# Reshaping a nanobody against amidotransferase subunit B

The target was aspartyl/glutamyl-tRNA(Asn/Gln) amidotransferase subunit B from an Omnitrophica bacterium, possibly just one domain of it. The nanobody covered a surface where nonpolar helical side chains met loops bearing lysine and glutamine. All structures and binding effects here were computed, and none was measured.

Target sequence: MAKDILVEMIETGKSPQEIVRQKGLSQISNSDEIEKIVDKVIEENTKSVSDFKNGKEKAIIFLVGQVMAKTKGKANPKMVNEVLRKKLSKGG

Starting nanobody: EVQLVESGGGLVQAGGSLRLSCVASGITDSDHSLAWYRQPPGNERDWVATIFDDGTLYADSVKGRFTVSRDNAKNTLYLQMNSLEPEDTATYYCWDNDNDIWGQGTLVTVSS

Numbering runs sequentially along each chain, without an antibody scheme. Each design made substitutions in the incumbent, the best nanobody so far. Substituted residues are always the nanobody's, and the residues they touched are the target's.

## Asp54 to Asn, Trp95 to Phe

Asp54 in CDR2 grazed the target's Ile61 and Asn81, while Trp95 in CDR3 packed against Gln27 and Lys74. With these substitutions, the nanobody was predicted to bind less tightly. No reliable pose emerged, though the smaller ring may have covered the target's loops less well.

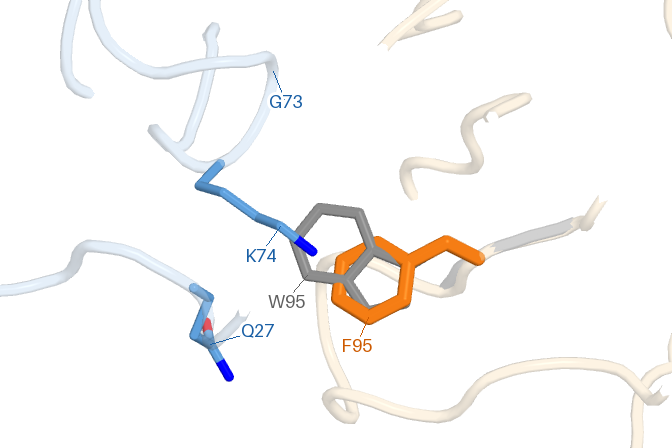
Trp95 to Phe, overlaid on the incumbent's pose near Gln27 and Lys74, with the old side chain gray, the new orange and target residues blue. In every panel, a dashed line is a polar contact in that particular model; the discussion ignores those that don't recur across predictions.

## Asp54 to Tyr, Asp98 to Glu

Asp54 was changed again, alongside CDR3's Asp98, which brushed Gln27 and Asn76. Should both be adopted, the models suggested, the target would be held about equally tightly. Tyr54 packed on Asn81, and Glu98 hydrogen-bonded to Asn76 and formed a salt bridge with Lys78. The nanobody's Trp47 lost target Ala69, perhaps offsetting those gains.

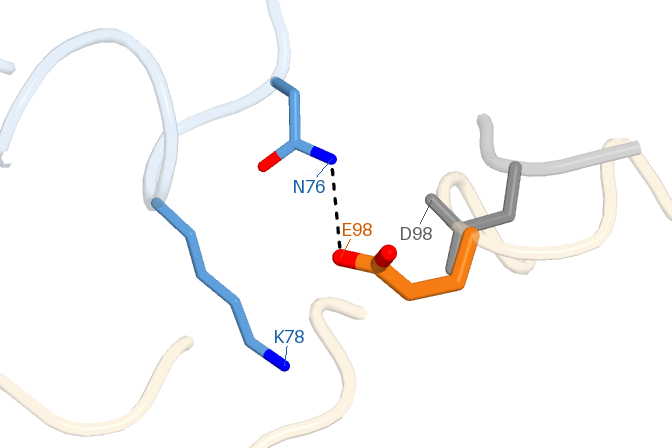
Asp98 to Glu beside Asn76 and Lys78.

## Trp95 to Gln, Asp100 to His

Trp95 rested on Gln27 and Lys74, and Asp100 in CDR3 skimmed Ser26 and Gln27. Once both were replaced, the predicted interaction weakened. The pose was uncertain, but a second setback without Trp95 suggested that its broad ring mattered.

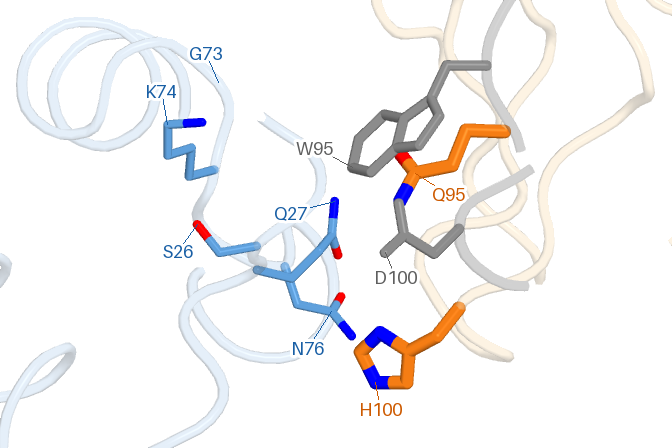
Trp95 to Gln and Asp100 to His near Ser26, Gln27 and Lys74.

## Phe52 to Thr, Asn97 to Gln

Phe52 in CDR2 packed on Pro77, while Asn97 in CDR3 hydrogen-bonded to Gln27 and the Ala75 backbone. This variant was predicted to bind less strongly. It docked differently, with Thr52 on Ile61 and Phe62 and Gln97 on Ile61, suggesting that the original anchors had been lost.

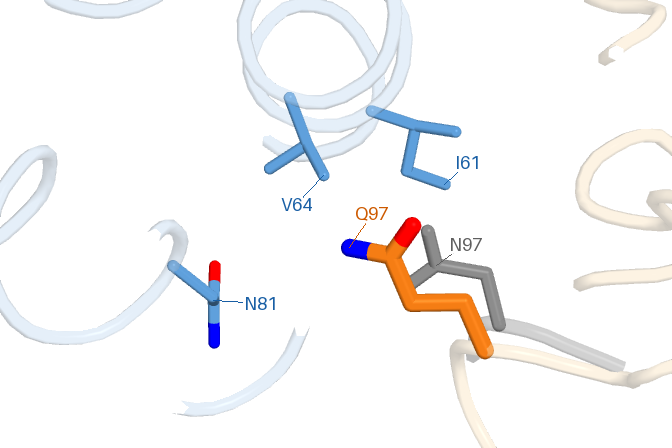
Asn97 to Gln near Ile61, Val64 and Asn81, with the incumbent overlaid on the new pose.

## Phe52 to Trp, Asp54 to Gly

Phe52 lay against Pro77, and Asp54 only just reached Ile61 and Asn81. Taken together, these substitutions appeared to favor predicted binding, and the design became the incumbent.

Trp52 spanned Pro77, Lys78 and Asn81, while Gly54 grazed Ile61. Elsewhere, the nanobody's Arg45 and Trp102 reached target Leu25, and its Asn97 packed on Asn76. The larger ring plausibly covered more of the helix, although glycine may also have helped.

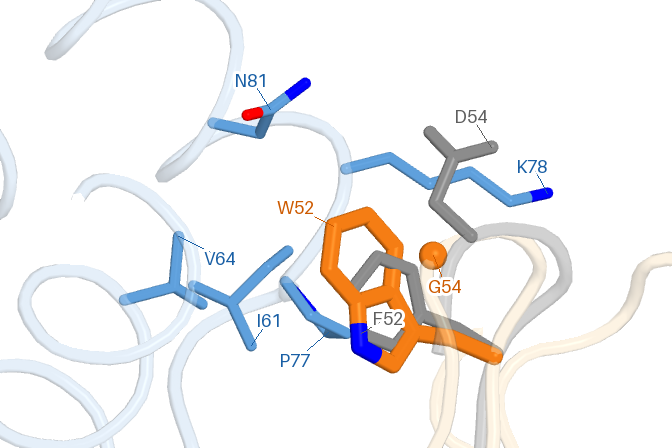
Phe52 to Trp and Asp54 to Gly near Ile61, Pro77, Lys78 and Asn81.

## Trp52 to Val, Asp100 to Gly

Trp52 covered Pro77, Lys78 and Asn81, and Asp100 now packed on Gln27. Predicted affinity after these substitutions was greatly reduced. No dependable pose was found, but both changes removed side-chain atoms that had probably supported the interface.

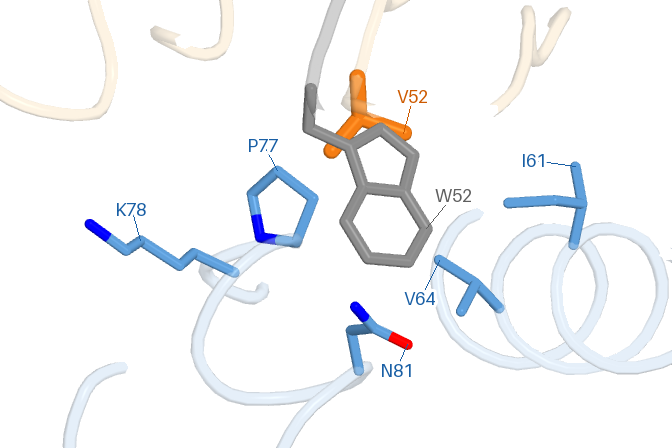
Trp52 to Val near Pro77, Lys78 and Asn81.

## Trp52 to Leu, Asn97 to Leu

Trp52 sat on the Pro77 helix, while Asn97 bonded to Gln27 and Ala75 and packed on Asn76. With two leucines, the modelled nanobody bound far less tightly. Leu52 only brushed Val64 and Pro77. Leu97 met Pro77 and kept its backbone bond to Gln27, but its side chain could not hydrogen-bond, a likely handicap beside these polar loops.

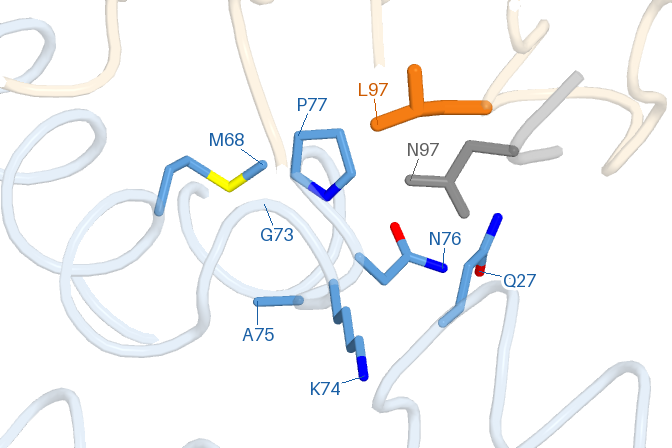
Asn97 to Leu among Gln27, Ala75, Asn76 and Pro77.

## Asp31 to Glu, Thr50 to Leu

Asp31 in CDR1 held Lys78 through a salt bridge and a backbone hydrogen bond, and Thr50 in CDR2 packed on Met68. Were these substitutions adopted, the target would be expected to be held much more weakly. Glu31 kept only the backbone bond, and Leu50 contacted Pro77 instead of Met68. Either longer side chain may have spoiled a close fit.

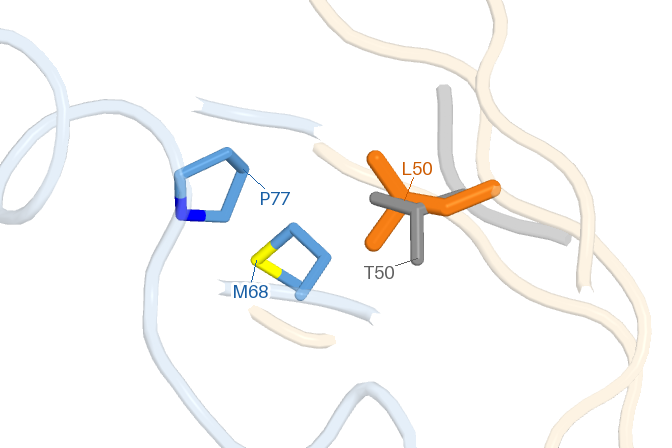
Thr50 to Leu near Met68 and Pro77.

## Trp52 to Tyr, Asp100 to Glu

Trp52 touched Pro77, Lys78 and Asn81, and Asp100 touched Gln27. Once these similar residues were introduced, the computed interaction weakened sharply. Without a trustworthy pose the cause remained unclear, but keeping an aromatic ring and a negative charge was not enough.

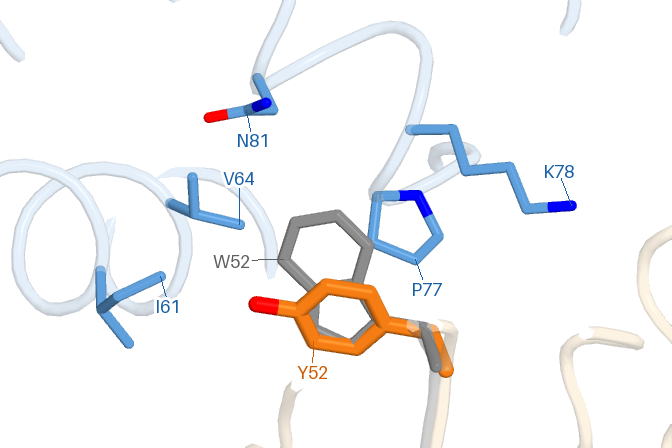
Trp52 to Tyr, overlaid on the incumbent's pose near Pro77, Lys78 and Asn81.

## Thr50 to Ile, Asn97 to Lys

Thr50 met Met68, while Asn97 linked Gln27, Ala75 and Asn76. The variant probably bound less strongly, according to the prediction. Lys97 kept the bonds to Gln27 and Ala75 and reached Gly73 and Pro77. However, Ile50 merely grazed Met68, and the nanobody's Trp95 lost Lys74, so lost packing may have outweighed the new contacts.

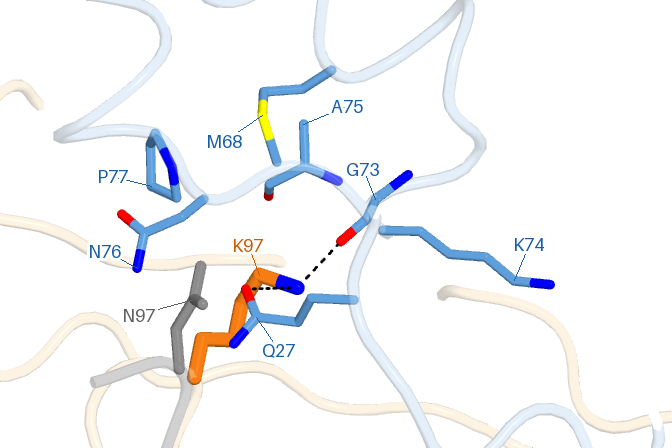
Asn97 to Lys near Gln27, Gly73, Ala75 and Pro77.

## Thr50 to Gly, Asp98 to Ile

Thr50 packed on Met68, and Asp98 now had a hydrogen bond to Asn76 and a salt bridge with Lys78. As a pair, the substitutions strongly disfavored predicted binding. The pose was unresolved, although glycine could offer no side-chain packing and isoleucine no charge.

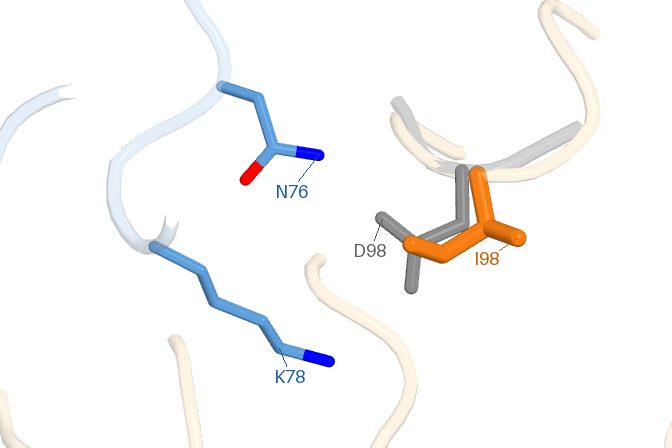
Asp98 to Ile, overlaid on the incumbent's pose beside Asn76 and Lys78.

## Leu57 to Glu, Asp98 to Glu

Leu57 in CDR2 lightly touched Ile61, Val64, Gly65, Met68 and Pro77, while Asp98 engaged Asn76 and Lys78. Predicted affinity afterwards was essentially unchanged. Glu57 packed on Gly65 and Met68, but Glu98 gave up the polar bonds. The nanobody's Trp52 traded Lys78 and Asn81 for Gly65 and Met68, so gains and losses may have balanced.

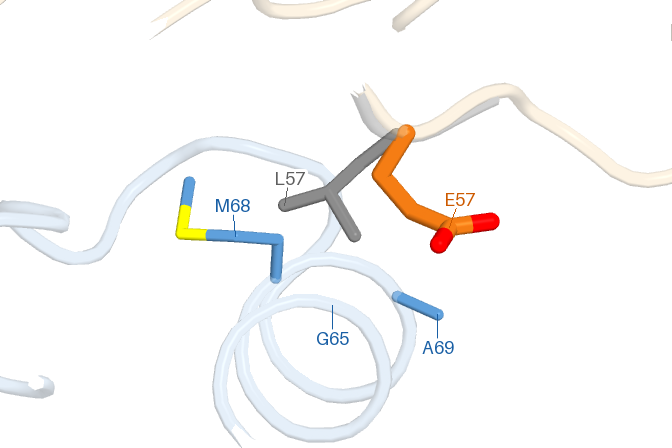
Leu57 to Glu near Gly65 and Met68, with the incumbent overlaid on the new pose.

## Asp31 to Glu, Asp100 to Ile

Asp31 paired with Lys78, and Asp100 leaned on Gln27. With these substitutions, the nanobody was predicted to bind much less tightly. Ile100 still packed on Gln27, but Glu31 again lacked the salt bridge. The pose shifted, costing the nanobody's Tyr37, Thr50 and Trp95 contacts, which suggested a disturbance across the interface.

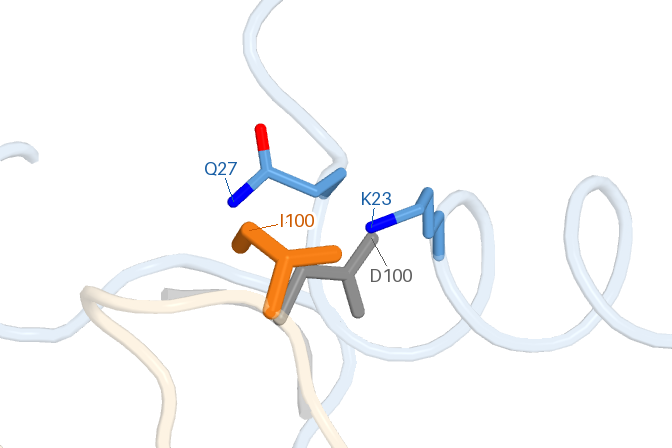
Asp100 to Ile near Lys23 and Gln27, with the incumbent overlaid on the new pose.

## His32 to Asn, Leu57 to Phe

His32 in CDR1 grazed Lys78, and Leu57 lay loosely over the Val64 helix. Should both substitutions be adopted, the models indicated, the target would be held more tightly. This design became the incumbent.

Phe57 packed on Ile61, Val64, Gly65 and Met68, whereas Asn32 made no lasting contact. A flat ring probably suited this nonpolar patch, where Gly65 left room, though the pairing prevented firm credit. The nanobody's contacts with target Leu25 disappeared.

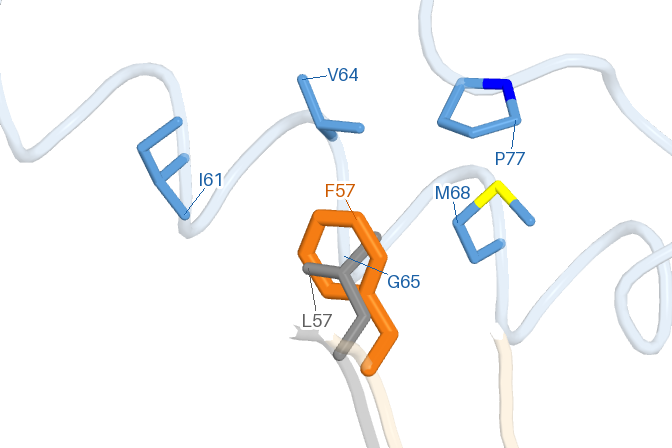
Leu57 to Phe over Ile61, Val64, Gly65 and Met68.

## Ser33 to Glu, Phe57 to Tyr

Ser33 in CDR1 packed on Pro77, and Phe57 covered the patch from Ile61 to Met68. Once both were replaced, the predicted interaction weakened greatly. Tyr57 kept the same partners and Glu33 added Asn76, so the contacts did not explain the result. Burying a charge or a hydroxyl may have been costly.

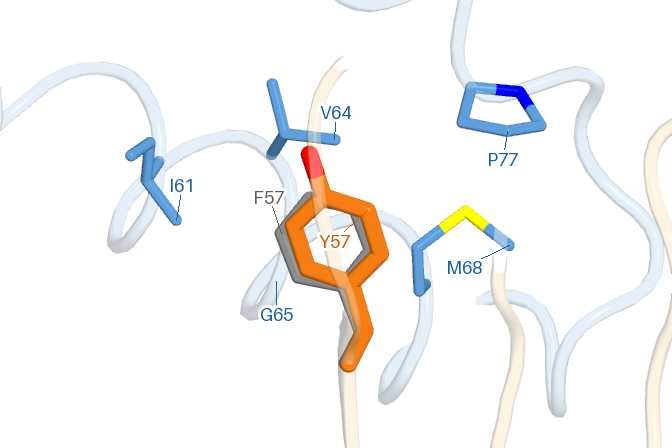
Phe57 to Tyr near Ile61, Val64, Gly65 and Met68, with the incumbent overlaid on the new pose.

## Thr50 to Ile, Asn97 to Ser

Thr50 touched Met68, while Asn97 bonded to the Ala75 backbone and packed on Asn76. The modelled variant probably bound far less strongly. Ile50 packed on Met68 and Pro77, and Ser97 bonded to Gln27 and Asn76. The missing Ala75 bond may have mattered, as may the loss of packing between the nanobody's Tyr37 and target Gly73.

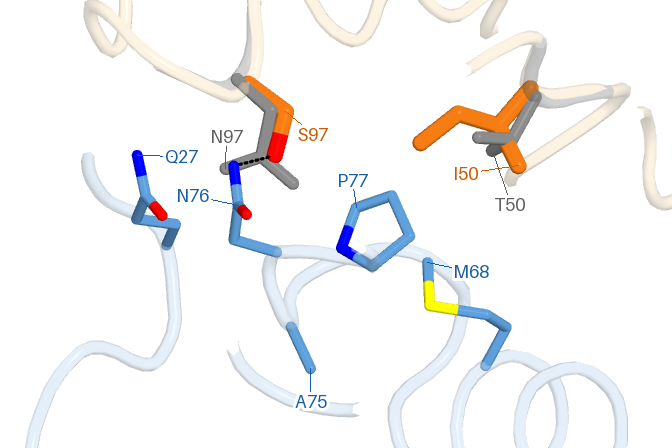
Asn97 to Ser and Thr50 to Ile near Gln27, Met68, Asn76 and Pro77, with the incumbent overlaid on the new pose.

## Ser33 to Ala, Gly55 to Phe

Ser33 rested on Pro77, and Gly55 in CDR2 had no consistent target contact. Together, the substitutions appeared to favor computed binding, and the design became the incumbent. Ala33 kept Pro77, while Phe55 reached Ile61. Removing a hydroxyl beside proline and adding a ring against isoleucine could each have improved nonpolar packing.

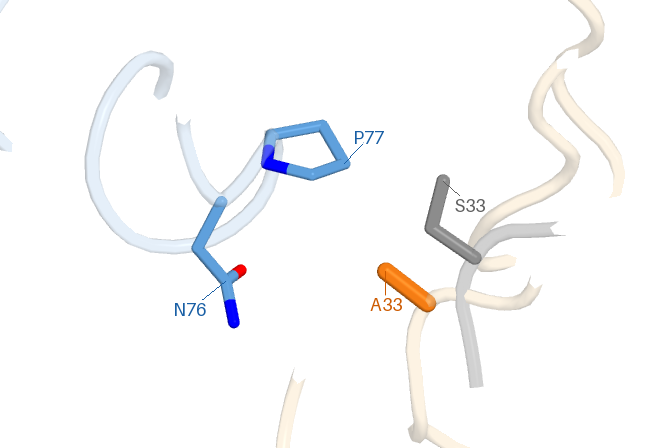
Ser33 to Ala beside Asn76 and Pro77.

## Ser30 to Asp, Gly54 to Thr

Neither Ser30 in CDR1 nor Gly54 steadily touched the target. Predicted affinity after their substitution was about the same, and the incumbent stayed. Neither new residue engaged the target, which probably explained the tolerance.

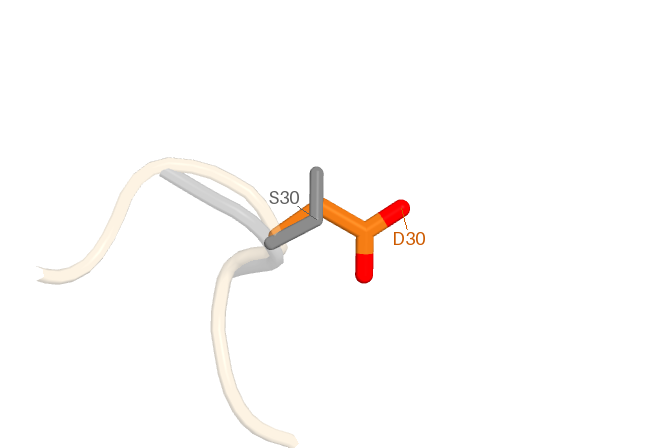
Ser30 to Asp, with no target residue close enough to draw.

## Asn97 to Lys, Asp100 to Glu

Asn97 linked Gln27, Ala75 and Asn76, and Asp100 packed on Gln27. With these substitutions, the nanobody appeared in the models to bind far less tightly. Lys97 bonded to the Gly73 backbone instead of Ala75, and Glu100 only brushed Gln27. The nanobody's Tyr37 lost contacts along Lys72 to Lys74, perhaps displaced by the long lysine.

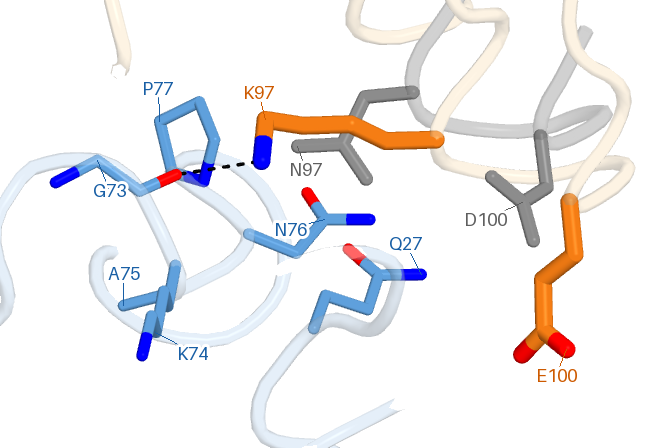
Asn97 to Lys and Asp100 to Glu near Gln27, Gly73, Ala75 and Asn76.

## The best design

The final incumbent carried His32 to Asn, Ser33 to Ala, Phe52 to Trp, Asp54 to Gly, Gly55 to Phe and Leu57 to Phe. It was predicted to bind far better than the starting nanobody, with a confidently modelled interface.

Final nanobody: EVQLVESGGGLVQAGGSLRLSCVASGITDSDNALAWYRQPPGNERDWVATIWDGFTFYADSVKGRFTVSRDNAKNTLYLQMNSLEPEDTATYYCWDNDNDIWGQGTLVTVSS

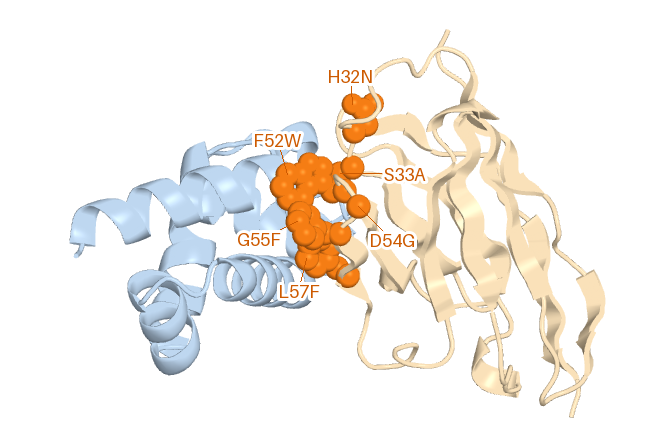
The whole final complex, with the target pale blue, the nanobody pale orange and the substituted side chains as orange spheres.

## What this target wants from a binder

The predictions favored aromatic cover for the target's helices: Trp52 over Pro77, Lys78 and Asn81, Phe57 over Ile61 to Met68, and Phe55 against Ile61. Compact residues fitted alongside, with Ala33 on Pro77 and Thr50 on Met68.

Along the target's loops, the models favored keeping the original residues. Framework Tyr37 bonded to the backbone from Lys72 to Lys74, Trp47 packed nearby, and Trp95 covered Gln27 and Lys74. Short polar side chains completed the interface, with Asn97 bridging Gln27 and Ala75, Asp31 pairing with Lys78, Asp98 bonding to Asn76 and Asp100 resting on Gln27.

Since substitutions came in pairs, individual effects remained inferences. Still, the predictions argued against shrinking Trp52 or Trp95, lengthening Asp31, replacing Thr50, Asn97 or Asp100, and combining Glu33 with Tyr57. Positions 30 and 54 seemed more forgiving, as did glutamate at 98.